# Shaping a nanobody against an anti-sigma factor antagonist

The nanobody covers an exposed helix and a neighbouring stretch of loop and short helix on its target, the anti-sigma factor antagonist of a candidate division KSB1 bacterium. This surface mixes aromatic and aliphatic side chains with charged ones. All structures and outcomes here come from computation, not experiment.

Target sequence: MQLIANTAEGITTLNLHGKLDSFTSNRLQEELLGLLVEGARKVIVDFSQVDYISSAGIRVFYVAAQRLEEISGRMVFCALPPHVKKIFDIVDMSSEFKIFATPGEAFRHLREEVS

Starting nanobody: QVQLVESGGGLVQAGGSLRLSCAASGNIRRFKTMGWYRQTPGSQRELVATIIMIPGIEAGNTNYVDSVKGRFTISGDNAKNTVYLQMSSLKPEDTAVYYCNLQEGNFKYRTREEYWGQGTQVTVSS

Structure prediction before any mutation:
Amino acid sequence: MQLIANTAEGITTLNLHGKLDSFTSNRLQEELLGLLVEGARKVIVDFSQVDYISSAGIRVFYVAAQRLEEISGRMVFCALPPHVKKIFDIVDMSSEFKIFATPGEAFRHLREEVS
Amino acid sequence: QVQLVESGGGLVQAGGSLRLSCAASGNIRRFKTMGWYRQTPGSQRELVATIIMIPGIEAGNTNYVDSVKGRFTISGDNAKNTVYLQMSSLKPEDTAVYYCNLQEGNFKYRTREEYWGQGTQVTVSS
């Protein structure tokens, strides 16, 4: 599992690669929360390169989202492959988060949003 | 509207154990963080433990204040919207009113709601 972060215009895009499972979720959580400590506030999570996500991986994004709300930030998702979309549907994640088809749409949304 | 009902408090000797439970009822959202706080007279409420509860996946991502790590365990039952606090190796300084807390929100619309129980007394005698 690899996380690549790029920030432009105060918006941080996280490109996740590989498997988000019980073995990798602790490291993912540490890296993600570390970005928040370093100042990330508007966050896009791009799932286009994610091979697998487990319940432990799902909970990481809830932890991060709750932390972002505490510091007036926000998190959106984009580019869900079909297998990731299936687990998101099971937990009804689209009712709790904004999800975009592409990172460009997510970026435009966050840039234009008055927080 | 959400209501929280605590139970399981009481008097126990130092070194003893108690199990608190908190059942949530009413119009509860799917995502929630439930947990326990405690308060002594003249002090602010202190976080004790929290857990993330999402129906469809197991409850997890527990968090504890340092003073209870290794002694207290929080767990959740999504089907019953119930959270438990197993307290072991109790000390006189654990004496407090313990309050159940439920925080729910929606990250899509950025809404947040917080609910508290009435509290249950835990008294640890030396």
């Amino acid at each position: 599992m690899q996380l690549i972060a790029n920030t432009a215009e105060g918006i941080t895009t996280l490109n996740l690669h590989g498997k988000l499972d019980s073995f990798t979720s602790n490291r993912l959580q540490e890296e993600l929360l570390g970005l928040l400590v370093e100042g990330a506030r508007k966050v896009i999570v791009d799932f286009s390169q994610v091979d697998y996500i487990s319940s432990a991986g799902i909970r990481v994004f809830y932890v991060a989202a709750q932390r972002l709300e505490e510091i007036s930030g926000r998190m959106v998702f984009c580019a869900l492959p079909p297998h990731v979309k299936k687990i998101f549907d099971i937990v009804d994640m689209s009712s709790e988060f904004k999800i975009f088809a592409t990172p460009g749409e997510a970026f435009r949304h966050l840039r234009e949003e008055v927080s | 509207q959400v209501q929280l009902v605590e139970s399981g408090g009481g008097l126990v000797q130092a070194g003893g154990s108690l199990r608190l439970s908190c059942a949530a009822s009413g119009n509860i959202r799917r995502f929630k963080t439930m947990g326990w706080y405690r308060q002594t007279p003249g002090s602010q409420r202190e976080l004790v433990a929290t857990i993330i509860m999402i129906p469809g996946i197991e409850a997890g991502n527990t968090n504890y204040v340092d003073s209870v790590k290794g002694r207290f365990t929080i767990s959740g039952d999504n089907a019953k919207n119930t959270v438990y606090l197993q307290m072991s190796s109790l000390k006189p300084e654990d004496t407090a009113v313990y309050y159940c807390n439920l925080q729910e929100g929606n990250f899509k619309y950025r809404t947040r709601e917080e609910y508290w129980g009435q509290g249950t007394q835990v008294t640890v005698s030396s």

Numbering is sequential along each chain, not by an antibody scheme. Initially, binder Phe31 (CDR1), Ile54 (CDR2) and Phe107 (CDR3) gather around target Tyr62. Each variant is built on and compared with the current lead, at first the starting nanobody.

## 1. Ala59Asp

Binder Ala59, in CDR2, only grazes target Arg59. Aspartate leaves predicted stability essentially unchanged and is not kept. It stays equally marginal, forming no salt bridge despite the complementary charge.

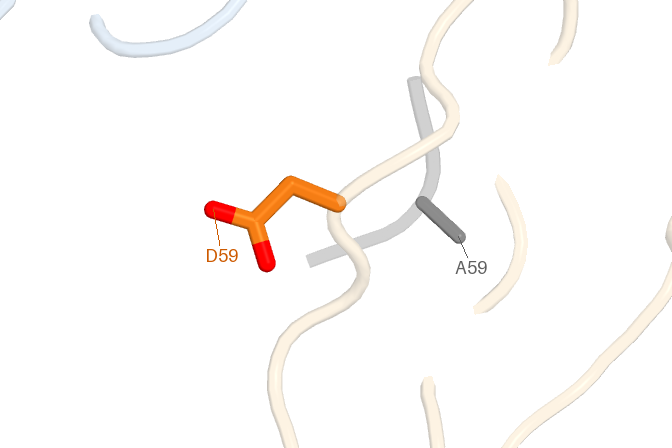
Ala59Asp, with the old side chain gray and the new orange; target residues, blue elsewhere, are too distant to draw. In every panel, a dashed line is a polar contact in that particular model; some don't hold up in repeat predictions, and the text doesn't count them.

## 2. Asn106Glu

In CDR3, Asn106 hydrogen-bonds to the backbone of target Ser95. The mutation is predicted to destabilize the complex. Glutamate cannot be placed reliably, but its inability to donate a side-chain hydrogen bond may matter.

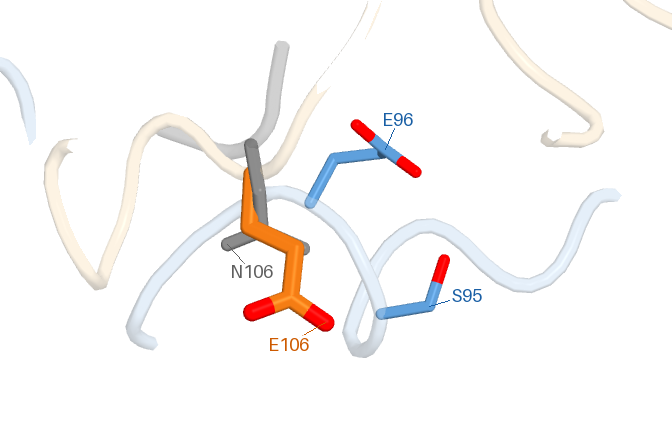
Asn106Glu beside target Ser95 and Glu96.

## 3. Ala59Tyr

Tyrosine replaces the binder alanine bordering target Arg59. Destabilization is predicted. The ring merely brushes target Ser55 and Arg59, while binder Glu58 loses its backbone hydrogen bond to that arginine, suggesting a disturbed CDR2.

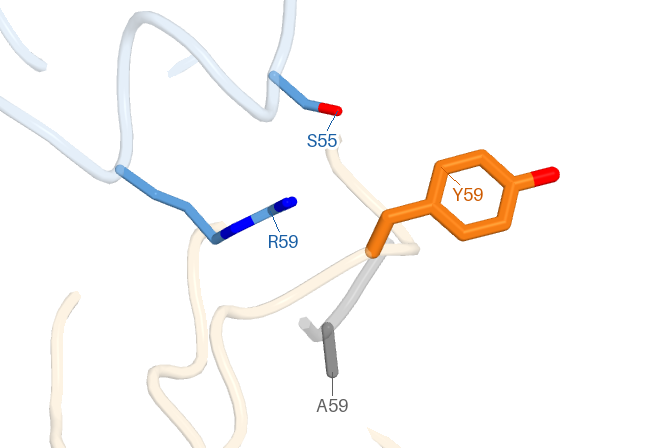
Ala59Tyr near target Ser55 and Arg59, with the old binder overlaid on the new pose.

## 4. Ile52Met

Ile52, in CDR2, rests against target Val63. Methionine is predicted to stabilize the complex, making this variant the current lead. It touches target Tyr62 and Gln66 as well as Val63. The longer, flexible chain probably fits the helix better, outweighing contacts lost at binder Arg30 and Asn61.

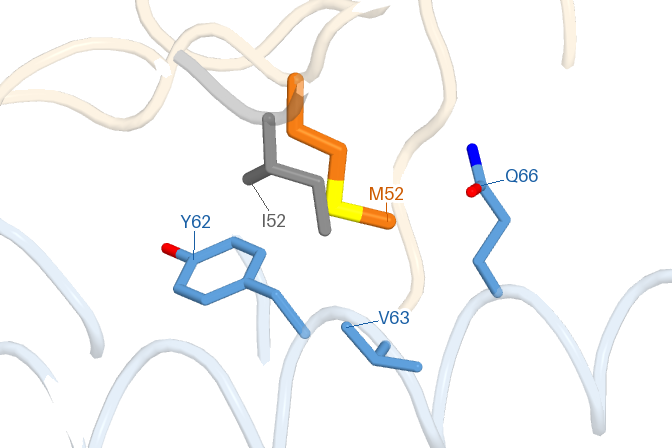
Ile52Met with target Tyr62, Val63 and Gln66.

## 5. Phe31Asp

Binder Phe31 now lies against target Tyr62 and Glu96. Aspartate is predicted to destabilize the complex severely. Its placement is uncertain, but removing a ring and bringing negative charge near Glu96 are both plausible costs.

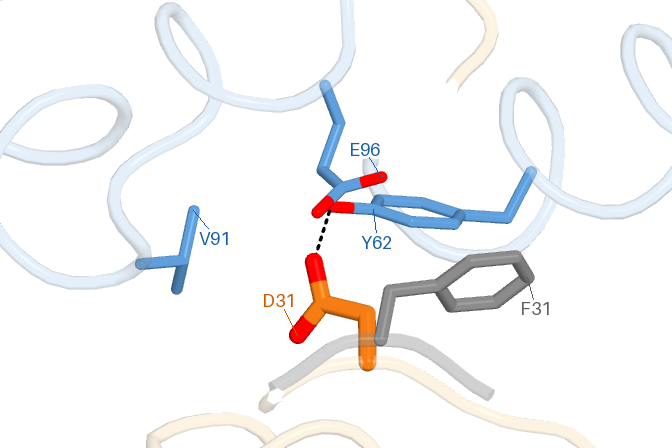
Phe31Asp with target Tyr62, Val91 and Glu96.

## 6. Phe31Gln

Glutamine replaces the same ring beside target Tyr62 and Glu96. The predicted destabilization is again large. This neutral residue retains contact only with Tyr62, suggesting that the site needs a broad nonpolar face and that avoiding negative charge is insufficient.

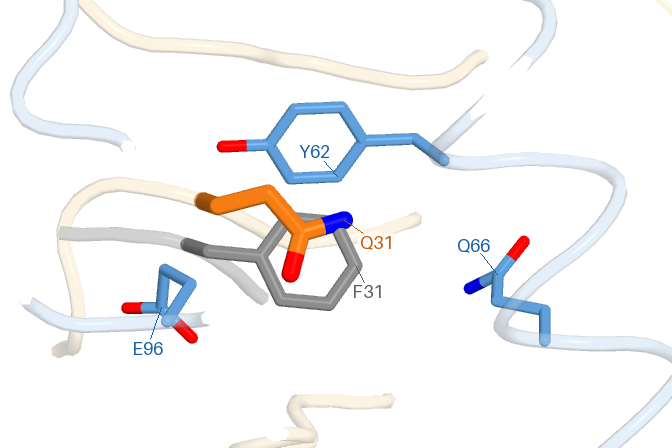
Phe31Gln with target Tyr62, Gln66 and Glu96.

## 7. Gly105Arg

Gly105, in CDR3, scarcely reaches target Glu96. With arginine, predicted stability rises, and the variant becomes the current lead. The new side chain lies along target Gln66 and Glu69, hydrogen-bonding to the first and forming a salt bridge with the second. Its reach and positive charge appear to suit this acidic end of the helix.

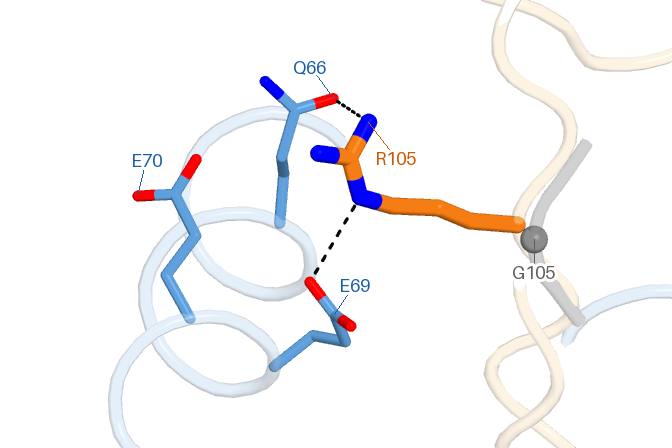
Gly105Arg with target Gln66, Glu69 and Glu70.

## 8. Arg30Lys and Thr111Ile

In the current lead, Arg30 (CDR1) forms a salt bridge with target Asp92, while Thr111 (CDR3) has no consistent target contact. The pair is predicted to stabilize the complex, and both mutations are carried forward. Lysine keeps the bridge and isoleucine finds no steady partner. Binder Arg112 gains a bridge to target Glu69, but other contacts disappear, so neither mutation clearly explains the gain.

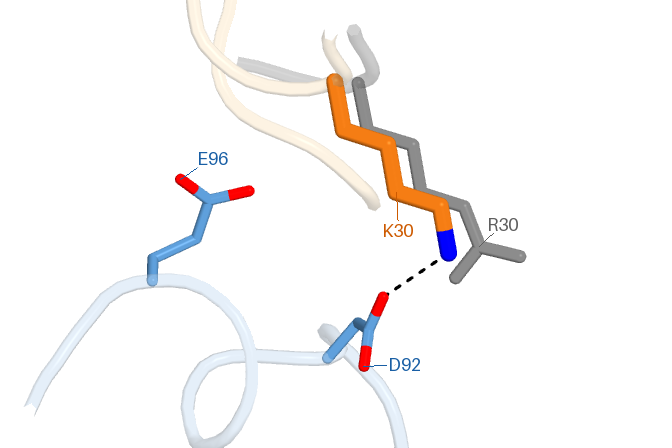
Arg30Lys with target Asp92 and Glu96.

## 9. Phe31Ser and Phe107Trp

Both binder phenylalanines touch target Tyr62, and Phe107 also meets target Ala65, Gln66 and Phe97. Together, the mutations are predicted to destabilize the complex strongly. Serine hydrogen-bonds to target Glu96, while tryptophan adds hydrogen bonds but loses Gln66. Removal of the Phe31 ring fits the earlier losses, although tryptophan's share is unknown.

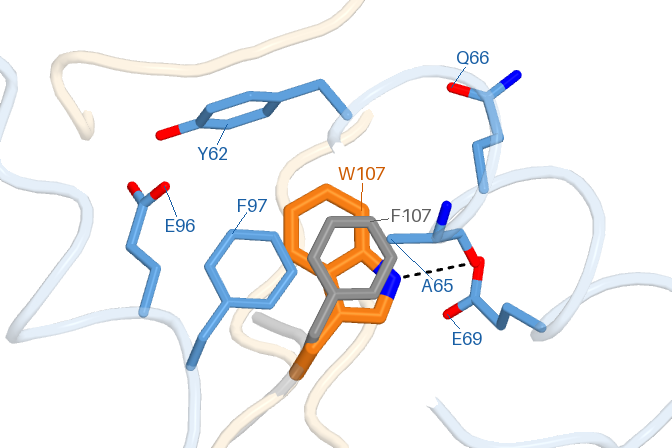
Phe107Trp among target residues including Tyr62, Ala65, Gln66 and Phe97.

## 10. Lys30Arg and Ala59Asp

Binder Lys30 pairs with target Asp92, and binder Ala59 skims target Arg59. The prediction is a less stable complex. The restored arginine has no steady contact, and the new aspartate's backbone bonds to Arg59 as binder Glu58 and Asn61 lose their bonds to it. Ala59Asp was neutral earlier, but in a different background, so either mutation could contribute.

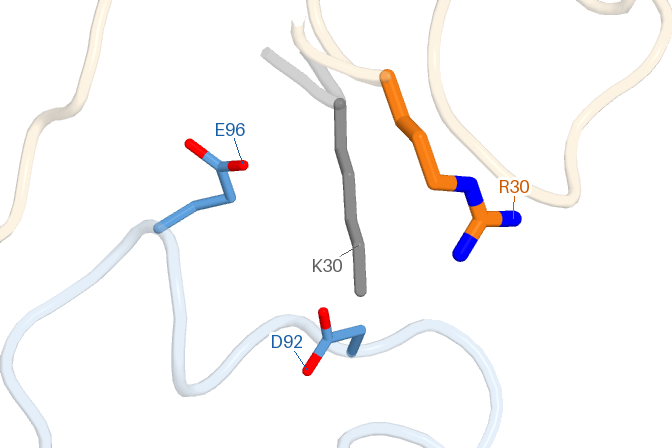
Lys30Arg with target Asp92 and Glu96.

## 11. Glu58Asp and Arg105Tyr

Binder Glu58 bonds through its backbone to target Arg59, while binder Arg105 now engages target Gln66, Glu69 and Glu70. A large destabilization is predicted. Aspartate preserves the backbone bond, whereas tyrosine touches Gln66 and Glu69 without the hydrogen bond or salt bridges. Lost charge pairing is a plausible cause, though neither mutation is tested alone.

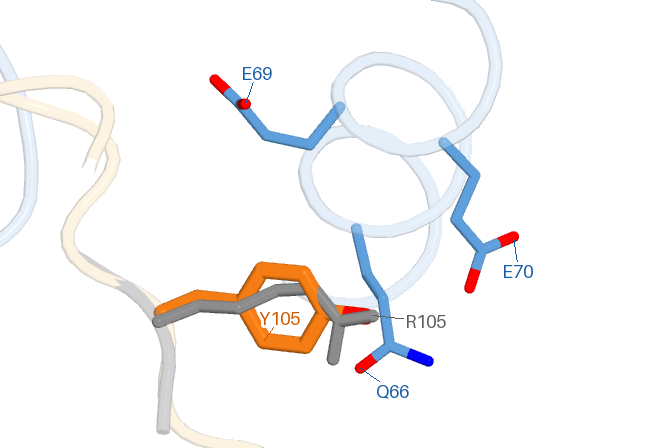
Arg105Tyr with target Gln66, Glu69 and Glu70.

## 12. Pro55Ala and Arg110Leu

Pro55 (CDR2) lightly touches target Tyr62, Val91 and Glu96, and Arg110 (CDR3) lies against the like-charged target Arg74. This variant is predicted to destabilize the complex. Leucine keeps the contact without the repulsion, but alanine has no steady partner and binder Asn61 releases target Arg59. Losing proline's rigidity might outweigh any electrostatic relief, though the effects cannot be separated.

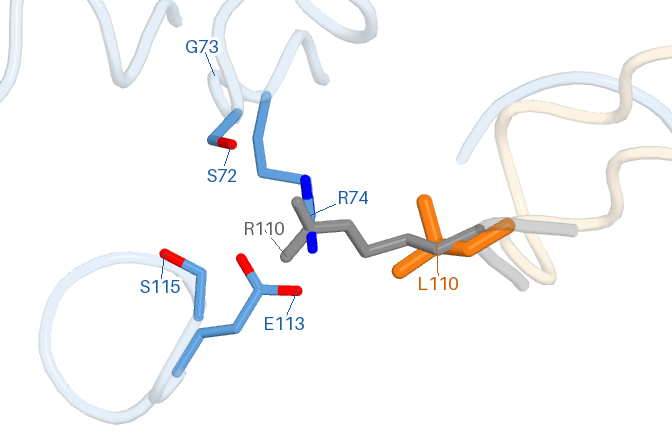
Arg110Leu near target residues including Arg74 and Glu113.

## 13. Ala59Ile

Isoleucine replaces binder Ala59 at the fringe of target Arg59. Predicted stability falls. The new residue's backbone bonds to Arg59, but binder Glu58 and Asn61 lose their hydrogen bonds to it, apparently a poor exchange.

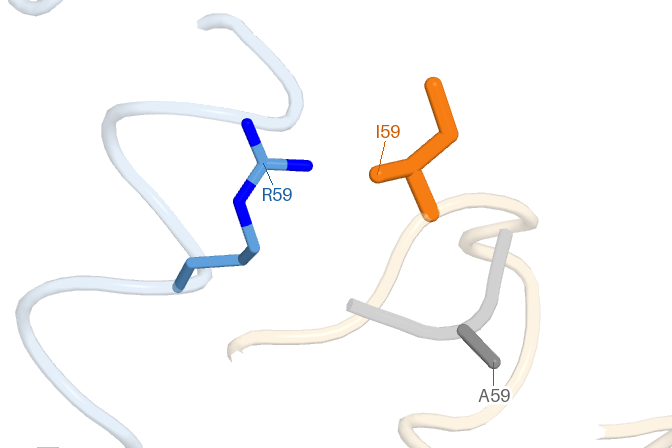
Ala59Ile beside target Arg59.

## 14. Glu104Gly

Glu104, in CDR3, makes no persistent target contact. Glycine is predicted to destabilize the complex. It makes none either, yet CDR1 contacts rearrange: binder Lys30, Phe31 and Thr33 lose their links to target Asp92, Tyr62 and Gln66, respectively, while their neighbours gain others. Added flexibility may be acting indirectly.

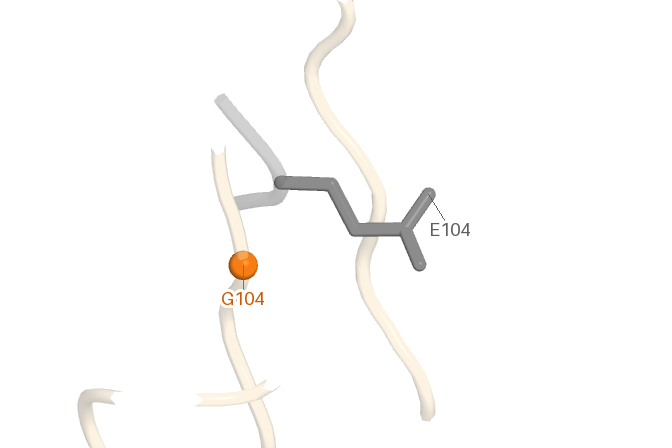
Glu104Gly, with no target residue near enough to draw.

## 15. Thr33Tyr

Thr33, in CDR1, hydrogen-bonds to target Gln66. With tyrosine, the complex is predicted to be less stable. The new residue bonds to and rests against Gln66, but binder Arg105 loses its hold there, suggesting competition for one partner.

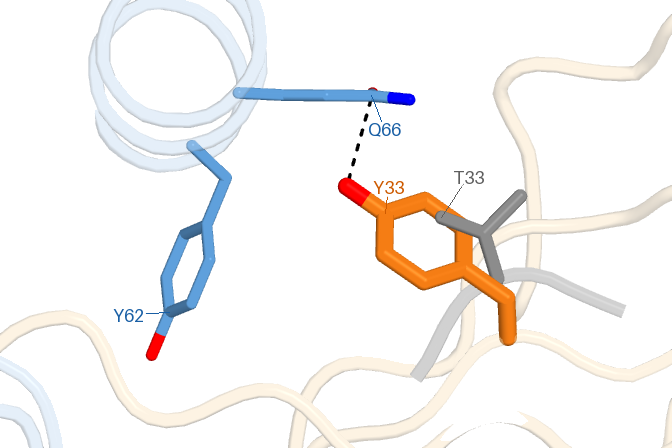
Thr33Tyr with target Tyr62 and Gln66.

## 16. Gln103Val and Glu104Gly

Neither CDR3 residue touches the target consistently. The double mutation is predicted to stabilize the complex and gives the new current lead. Neither replacement gains a steady contact, so the interface offers no explanation. Because Glu104Gly alone was unfavorable in the same background, valine appears to make the difference, perhaps by shaping the loop together with glycine.

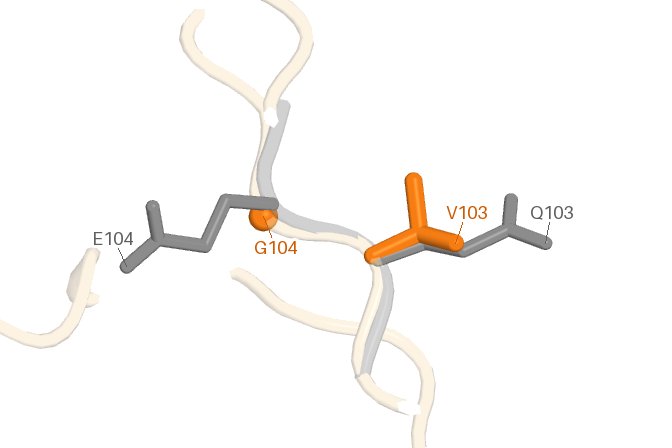
Gln103Val and Glu104Gly, with no target residue within drawing range.

## 17. Phe107Pro

Binder Phe107 nestles among target Tyr62, Ala65, Gln66 and Phe97 and pairs backbone to backbone with target Glu96. Proline is predicted to destabilize the complex. Only the Ala65 and Phe97 contacts survive, probably because proline lacks both the aromatic ring and a backbone NH.

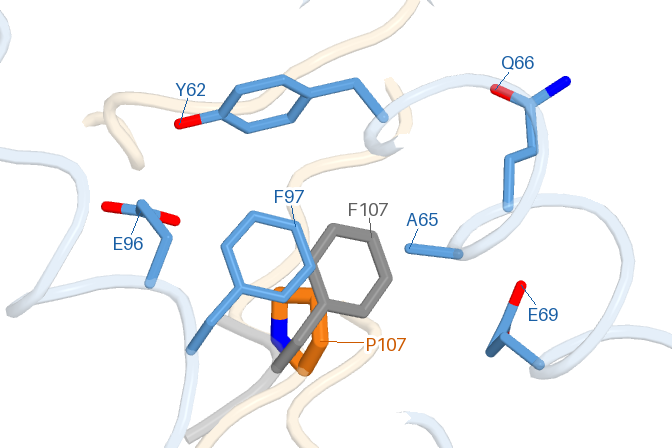
Phe107Pro among target residues including Tyr62, Ala65, Glu96 and Phe97.

## What this target wants from a binder

The best design is variant 16, carrying Arg30Lys, Ile52Met, Gln103Val, Glu104Gly, Gly105Arg and Thr111Ile. Its interface is modelled with confidence, and its complex is predicted to be far more stable than the starting one.

Final nanobody: QVQLVESGGGLVQAGGSLRLSCAASGNIRKFKTMGWYRQTPGSQRELVATIMMIPGIEAGNTNYVDSVKGRFTISGDNAKNTVYLQMSSLKPEDTAVYYCNLVGRNFKYRIREEYWGQGTQVTVSS

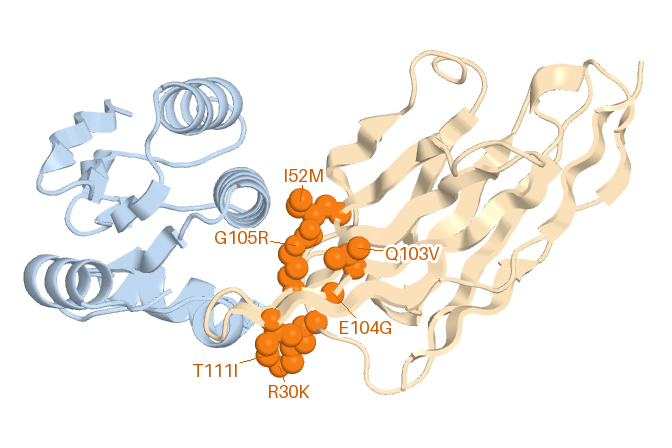
The final complex, with the target pale blue, the binder pale orange and mutated side chains as orange spheres.

The predictions favor a nonpolar centre around target Tyr62 and Val63, supplied by phenylalanines at binder positions 31 and 107, methionine at 52 and isoleucine at 54. Around it, they favor positive side chains facing acids: binder Arg105 at target Glu69 and, less certainly, binder Lys30 at target Asp92. They also favor compact hydrogen-bonding residues at binder positions 33 and 106, an intact CDR3 backbone pairing with target Glu96, and valine with glycine at binder positions 103 and 104.

On the binder, the predictions argue against polar replacements for Phe31, bulk at 33 or 59, glutamate at 106, proline at 107 and glycine at 104 on its own. Around target Arg59 and Gln66 especially, they favor preserving existing hydrogen bonds over adding contacts that displace them.